# Editing a minibinder against a HicA family toxin

The target is a type II toxin-antitoxin system HicA family toxin from the Patescibacteria group.

Target sequence: MSEFCFPSKRKKIVKALKKLGLSIENGAKHDFAKCIHNGKKTTIPRHKEIKREIVESIASFLLDKDFERQKLLDLLK

Starting binder sequence: GIEEHLSNAQLISRSSALLAALEERVRGDKDLRDIAAALRDEYEKAKAADDSDGLRNIYSMLRSFGRAVGPNNPEIRRLINQ

The two are predicted to dock like this:
């Protein structure tokens, strides 16, 4: 069972992503969180409430990029 | 990850199949459809530009999204684990 299967607020997710070293890019249609060090990015919804599948998708992406699991839990949960 | 070892053609083939499966999987959920649409847009831009780094990034995002929305979907699991 995923440890990241929970809903959150966009503001909390953005704050966590910034602490992890990602910046927010506001595109014309979509927003992205882009890693300053490697340029990899993932999509971020624009609405205030972020459902659990989306939180899990972001976390899964970051785990694949070797971000530390406990640090992700501390910041996102 | 695995995407680092794939050619542009392999990334396109895998991403195209995975996008189609994900679009169908999330058809009933507007918020998830919006994510799939964003991934489709970025994929089409990267493909048109033959952007290898972009294609690798998109494929990685598709796999992560698929793990989150289709953990028990046999077709999505197969496409992720190729």
């Amino acid at each position: 069972m995923s440890e990241f299967c929970f809903p959150s607020k966009r503001k909390k997710i953005v704050k966590a992503l910034k602490k992890l070293g990602l910046s927010i890019e506001n595109g014309a249609k979509h927003d992205f969180a882009k890693c300053i060090h490697n340029g990899k990015k993932t999509t971020i919804p624009r609405h205030k409430e972020i459902k659990r599948e989306i939180v899990e998708s972001i976390a899964s992406f970051l785990l694949d990029k070797d971000f530390e699991r406990q640090k992700l839990l501390d910041l996102l949960k | 990850g695995i995407e680092e070892h794939l050619s542009n053609a392999q990334l396109i083939s895998r991403s195209s199949a995975l996008l189609a499966a994900l679009e169908e999987r999330v058809r009933g959920d507007k918020d998830l459809r919006d994510i799939a649409a964003a991934l489709r847009d970025e994929y089409e831009k990267a493909k048109a530009a033959d952007d290898s780094d972009g294609l690798r990034n998109i494929y990685s995002m598709l796999r992560s999204f698929g793990r989150a929305v289709g953990p028990n979907n046999p077709e999505i699991r197969r496409l992720i684990n190729q």

All structures here are computer models, and the effects on binding are predicted from them rather than measured.

## E3Y and N57E

Problem: How does the starting binder respond to E3Y in a loop and N57E in helix 3?

Solution: It becomes a much poorer predicted binder, so the start remains the parent sequence. Originally, E3 forms a salt bridge with target K65, while N57 rests against target K40 and K41 and hydrogen-bonds to the K41 backbone. The candidate cannot be placed reliably on the target, leaving its new contacts unknown.

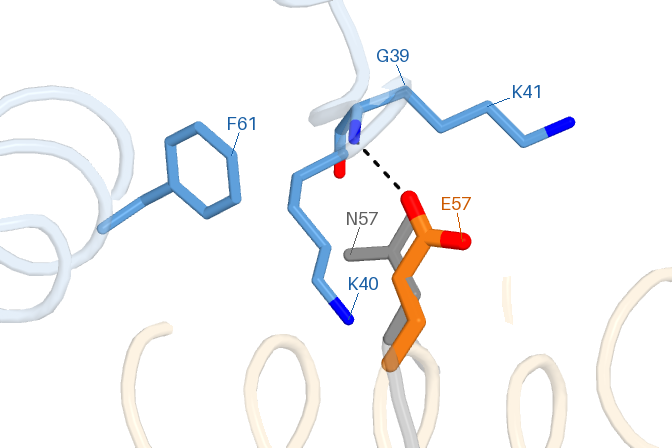
N57E beside target K40, K41 and F61, with the old side chain gray, the new one orange and target residues blue. Each close-up shows one of several predicted models, with close polar atoms joined by dashes; the description keeps to bonds found in a majority of the models.

## I35F

Problem: What does I35F, an aromatic replacement in helix 2, do?

Solution: It makes a better predicted binder and joins the parent sequence. Like isoleucine, F35 lies against target P45 and I54, but it also reaches target T43. The broader ring probably covers this largely nonpolar patch more fully. Elsewhere, binder S60 and V69 gain contact with target F61 and E53 respectively, while D31 loses its salt bridge to target K51.

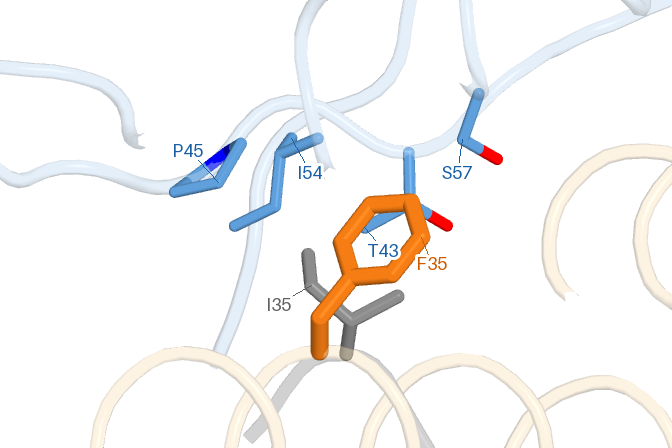
I35F with target T43, P45, I54 and S57.

## L39H, R56K and N73S

Problem: What follows from L39H in helix 2, R56K in helix 3 and N73S in a loop?

Solution: This candidate is a better predicted binder, and all three edits carry forward. Their own contacts do not explain why: position 39 only grazes target T43 before and after, and the others have no lasting contact. Elsewhere, F35 gains target S57 and A38 gains target T43, while L32 leaves target K51.

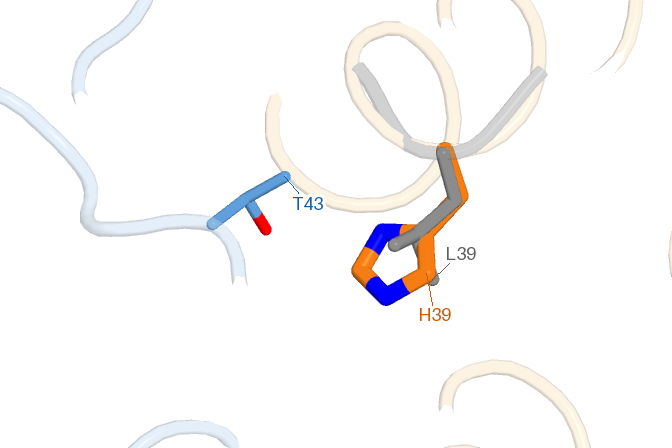
L39H beside target T43.

## A68E

Problem: How does A68E in helix 3 fare?

Solution: The result is a far poorer predicted binder, and alanine stays. A68 sits against target E56 and S57. Glutamate extends to target M1 and S60 as well, but brings its negative charge close to that of E56, and binder F65 loses its backbone hydrogen bond to target S57. Repulsion and crowding are both plausible causes.

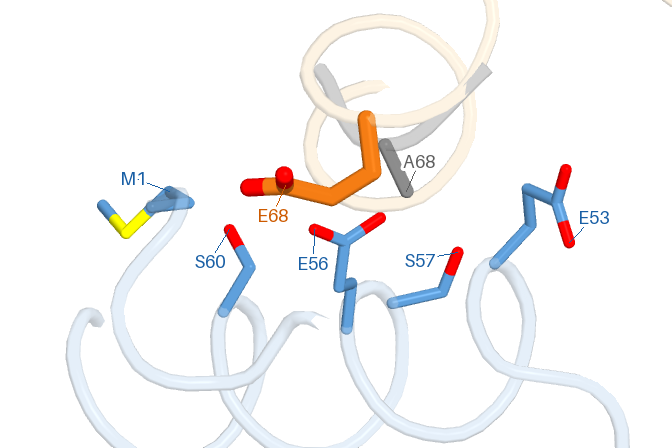
A68E among target M1, E56, S57 and S60.

## A38R, N57Q and R67K

Problem: What happens when A38R in helix 2 accompanies N57Q and R67K in helix 3?

Solution: A much poorer predicted binder emerges, so the parent sequence stands. R38 adds a hydrogen bond to target H30 but leaves target T43, and Q57 still bonds to the target K41 backbone. K67, though still positive, loses arginine's hydrogen bond to target S60 and salt bridge to target D64. Binder E42 also loses its salt bridge to target K41. No single edit can be blamed.

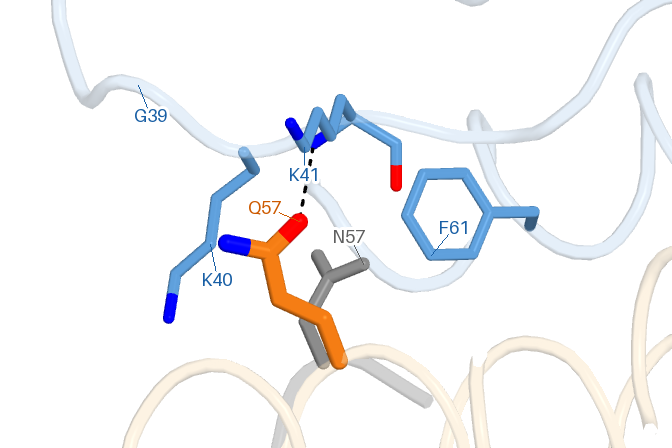
N57Q near target K40, K41 and F61.

## K56S

Problem: Does K56S in helix 3 change the prediction?

Solution: The candidate is a comparable predicted binder, and K56 is retained. Neither lysine nor serine holds a steady contact with the target, which may explain the tolerance. A salt bridge between binder E4 and target K40 disappears at no evident cost.

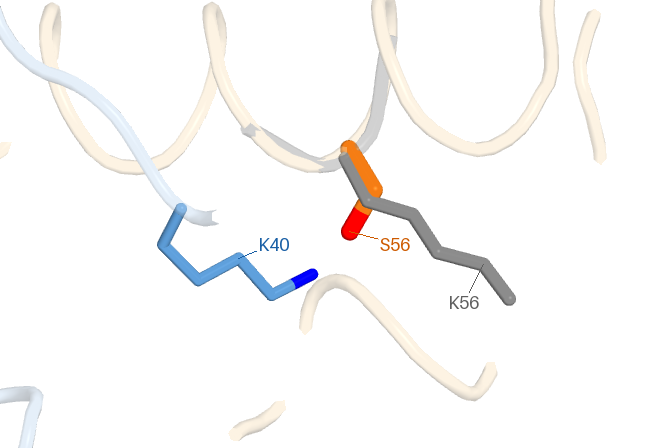
K56S near target K40.

## F65Y, R67H and V69F

Problem: What do F65Y, R67H and V69F, all in helix 3, do together?

Solution: They give a far poorer predicted binder and are dropped. Y65 hydrogen-bonds to target T42 and leans on target S57, replacing a backbone bond to S57, while F69 keeps valine's contact with target E53. H67 only brushes target S60 and has no salt bridge to target D64. Losing arginine's reach and charge may outweigh the new contacts.

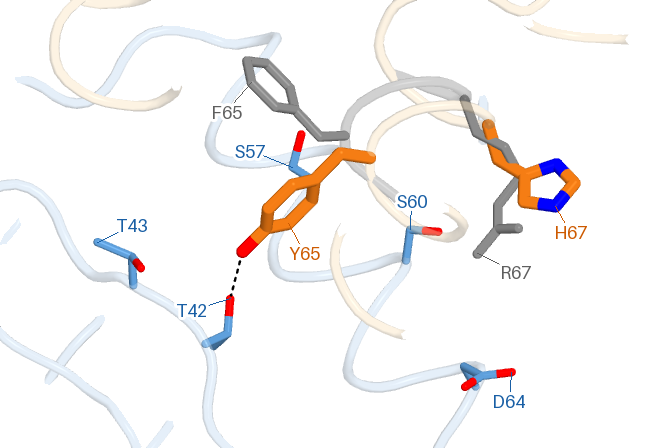
F65Y and R67H with target T42, S57, S60 and D64.

## D31S, N57Y and F65L

Problem: How does the binder take D31S in helix 2 with N57Y and F65L in helix 3?

Solution: It is a much poorer predicted binder, and none of the edits is kept. S31 stays against target K51 but loses target H47. Y57 trades the hydrogen bond to the target K41 backbone for contact with target F61, while L65 preserves the backbone bond to target S57. Losing asparagine's anchor may contribute, as may F35 parting from target S57.

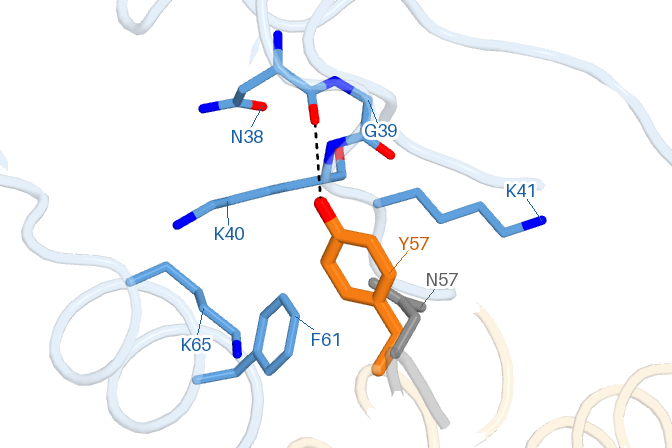
N57Y near target K40, K41, F61 and K65.

## N57L and F65Y

Problem: What comes of pairing N57L with F65Y in helix 3?

Solution: The pair yields a far poorer predicted binder and is set aside. Leucine resembles asparagine in size and touches target K41 and F61, but its side chain cannot hydrogen-bond to the K41 backbone. Y65 keeps its backbone bond to target S57 and adds packing there. Meanwhile, F35 loses target S57 and A38 loses target T43, suggesting a less snug fit for helix 2.

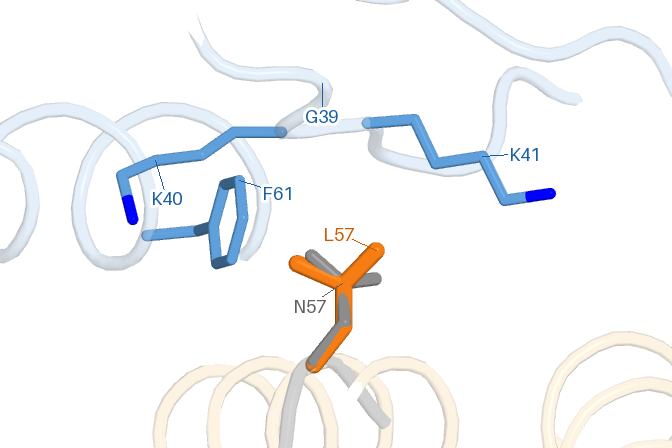
N57L beside target K40, K41 and F61.

## K47A and L62A

Problem: What is the effect of K47A in helix 2 and L62A in helix 3?

Solution: The candidate is a better predicted binder and becomes the parent sequence. Neither position steadily touches the target, before or after, so direct contacts offer no explanation. Binder D31 regains its salt bridge to target K51, perhaps because the helices settle differently.

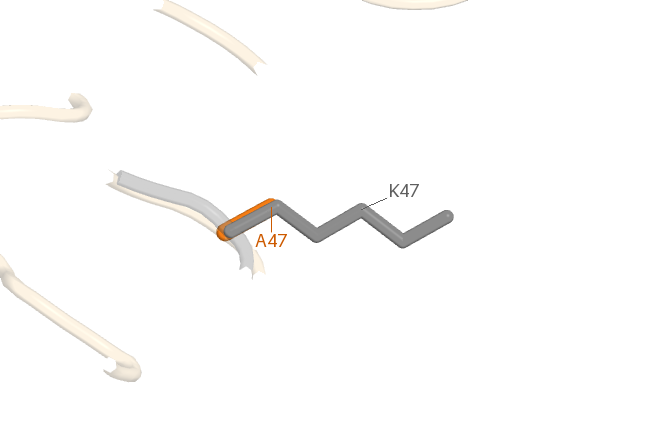
K47A, with no target residue close enough to be drawn.

## F35L, N57M and S60Q

Problem: Where does F35L in helix 2 lead when joined by N57M and S60Q in helix 3?

Solution: It leads to a much poorer predicted binder, which is discarded. F35 spans target T43, P45, I54 and S57, whereas leucine retains only I54. M57 touches target K41 without bonding to its backbone. Q60 preserves serine's contacts with target F61 and K65, so the other edits are the likelier causes.

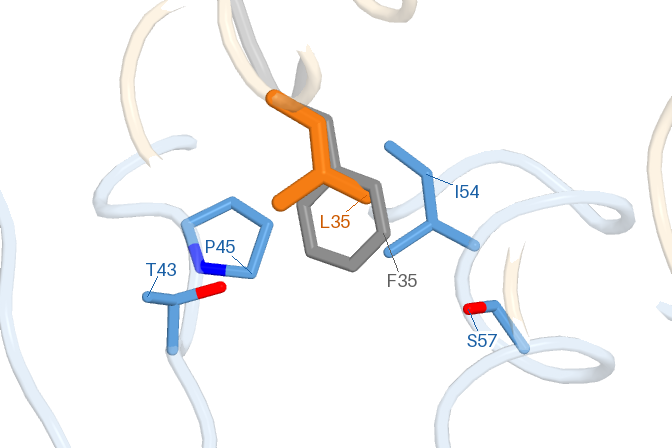
F35L with target T43, P45, I54 and S57.

## A37Q, H39Y and R67E

Problem: How do A37Q and H39Y in helix 2 combine with R67E in helix 3?

Solution: Together they make a far poorer predicted binder, leaving the parent sequence unchanged. Position 37 still only skims target H30, while Y39 gains packing on target T43 and a hydrogen bond to target S57. The charge reversal at binder position 67 removes the bonds to target S60 and D64. An acid cannot pair with D64, which may account for much of the decline.

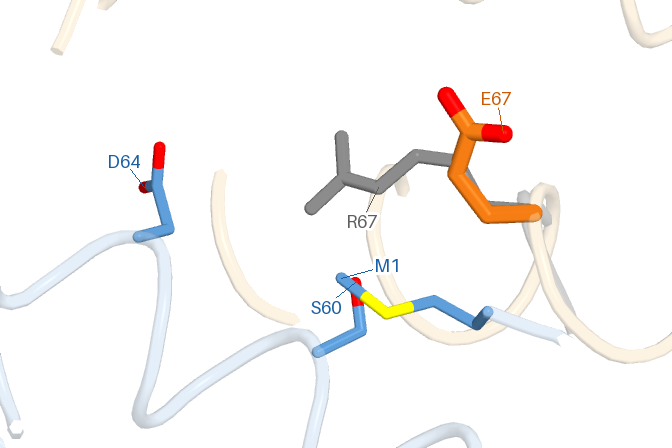
R67E near target M1, S60 and D64.

## E42D, R67Q and A68Q

Problem: What results from E42D in helix 2 plus R67Q and A68Q in helix 3?

Solution: This is a much poorer predicted binder and goes no further. The shorter D42 stays on target F32 but swaps its salt bridge to target K41 for hydrogen bonds to target H30 and T43. Neutral Q67 still bonds to target S60 but loses the bridge to target D64. Q68 touches the same residues as alanine. Hydrogen bonds may be inadequate substitutes for these charge pairs.

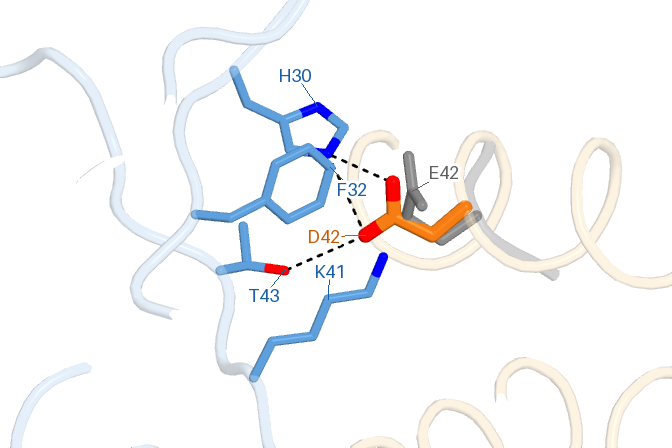
E42D among target H30, F32, K41 and T43.

## D31T, A38H and M61H

Problem: How does a candidate with D31T and A38H in helix 2 and M61H in helix 3 compare?

Solution: It is a far poorer predicted binder, and the parent sequence holds. T31 loses target H47 and the salt bridge to target K51. H38 fits a larger group against target H30 and T43. H61 keeps methionine's packing on target T42 and F61, adding T43 and a hydrogen bond to T42. Lost charge or added bulk could be responsible.

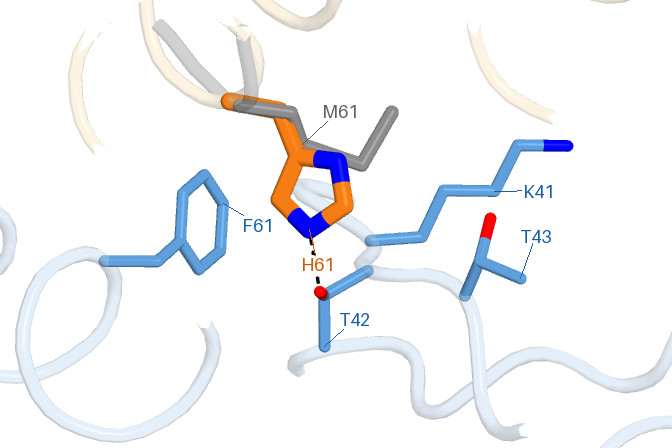
M61H with target K41, T42, T43 and F61.

## M61S, R67L and A68L

Problem: What happens when helix 3 carries M61S, R67L and A68L?

Solution: A much poorer predicted binder results, and the edits are left behind. S61 hydrogen-bonds to target T42 and still touches target F61, while L68 remains against target E56 and S57. Nonpolar L67 cannot reproduce arginine's bonds to target S60 and D64. That loss is a plausible cause, as is the extra bulk at binder position 68.

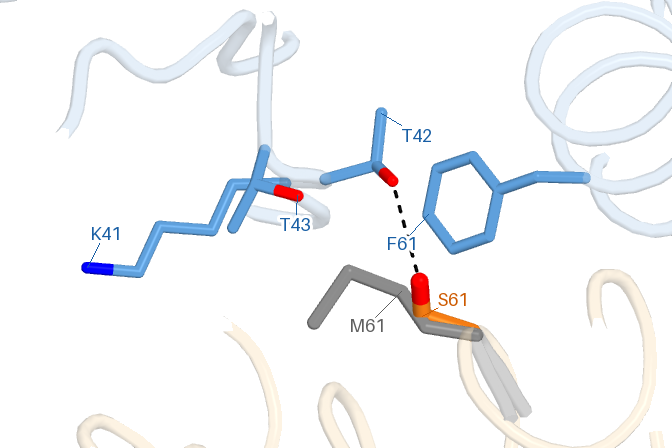
M61S near target T42 and F61.

## M61Q

Problem: What does M61Q in helix 3 do alone?

Solution: The candidate is about as good a predicted binder as the parent sequence, which keeps M61. Glutamine preserves the packing on target T42 and F61. It adds hydrogen bonds to target T42 and T43 and to the backbone of target K41 and T43, while A38 loses T43. The new bonds may only repay the cost of taking an amide out of water.

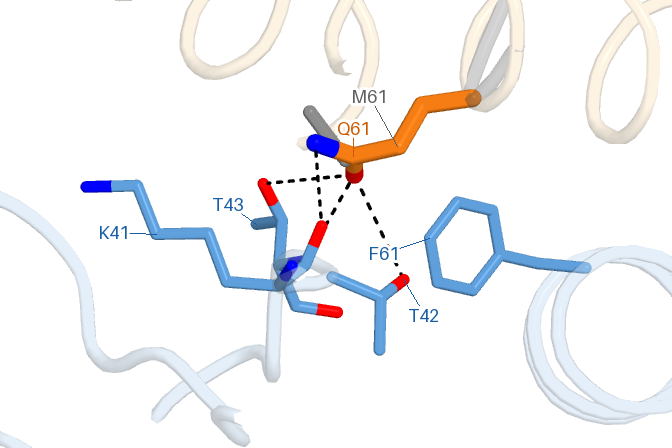
M61Q among target K41, T42, T43 and F61.

## D29N, A38K and F65Y

Problem: How do D29N in a loop, A38K in helix 2 and F65Y in helix 3 fare together?

Solution: They produce a far poorer predicted binder and are not adopted. N29 touches target K51 but lacks the charge for a salt bridge. K38 keeps alanine's partners, and Y65 adds packing on target S57 as F35 loses it. Binder E42 also loses its bridge to target K41, so weakened charge pairing may contribute.

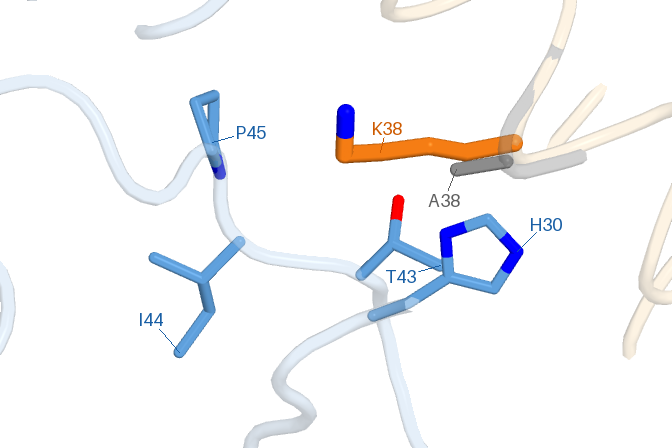
A38K beside target H30, T43 and P45.

## E3N, F35M and V69P

Problem: What is predicted for E3N in a loop, F35M in helix 2 and V69P in helix 3?

Solution: The candidate is a much poorer predicted binder, so the parent sequence remains. N3 gives up the salt bridge to target K65, and M35 holds only target I54 from the patch that phenylalanine covers. P69 touches target E56 instead of E53, and proline can distort a helix. Any of these changes could matter.

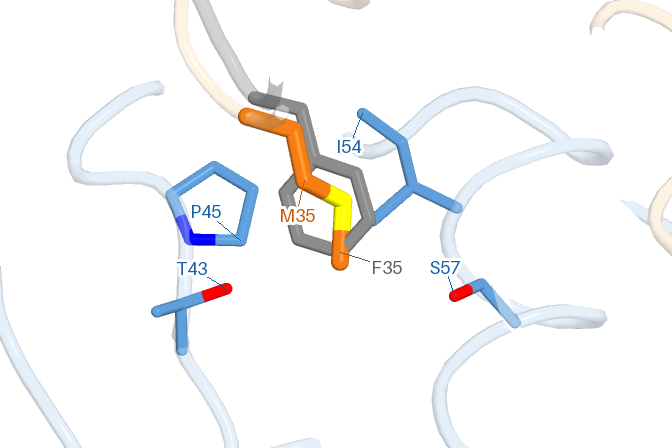
F35M with target T43, P45, I54 and S57.

## D41V

Problem: How does the binder respond to D41V in helix 2?

Solution: It is neither a clearly better nor a poorer predicted binder, and D41 stays. Valine keeps the packing on target H30 but cannot make aspartate's hydrogen bond. Neighbouring binder E42 now touches and hydrogen-bonds to H30, which may compensate.

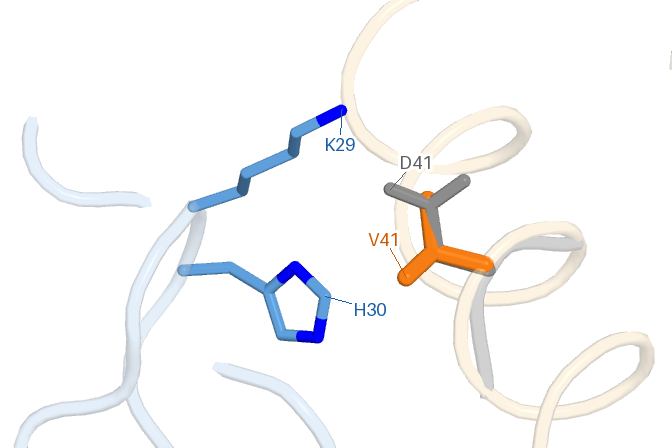
D41V beside target K29 and H30.

## The resulting design

The best design carries I35F, L39H, K47A, R56K, L62A and N73S. It is a far better predicted binder than the start, with a confidently modelled interface.

Final sequence: GIEEHLSNAQLISRSSALLAALEERVRGDKDLRDFAAAHRDEYEKAAAADDSDGLKNIYSMARSFGRAVGPNSPEIRRLINQ

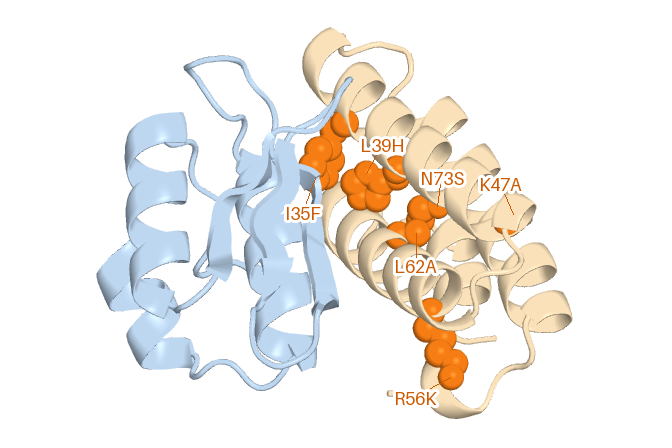
The whole final complex, with the target pale blue, the binder pale orange and side chains that differ from the start as orange spheres.

## What this target wants from a binder

On helix 2, the predictions favor phenylalanine at binder position 35, spread across target T43, P45, I54 and S57. I35F is the only edit shown to help by itself, and isoleucine, leucine and methionine all cover less of this patch.

On helix 3, they favor N57, whose short amide bonds to the target K41 backbone, and R67, whose long, positive side chain joins target S60 and D64. Every candidate replacing either is a much poorer predicted binder, although each also carries other edits. Binder position 61 accepts methionine or glutamine against target T42 and F61.

Around these positions, the favored design pairs acids with lysines: binder D29 and D31 with target K51, E42 with target K41, and E3 with target K65. The bridge from binder E4 to target K40 appears dispensable, and the edits K56S and D41V are tolerated.

The predictions argue against glutamate at binder position 68, beside target E56. More tentatively, they favor small residues at binder positions 38 and 68 and phenylalanine at 65. They also caution against trading established packing or salt bridges for extra hydrogen bonds, since added contacts alone do not ensure a better predicted binder.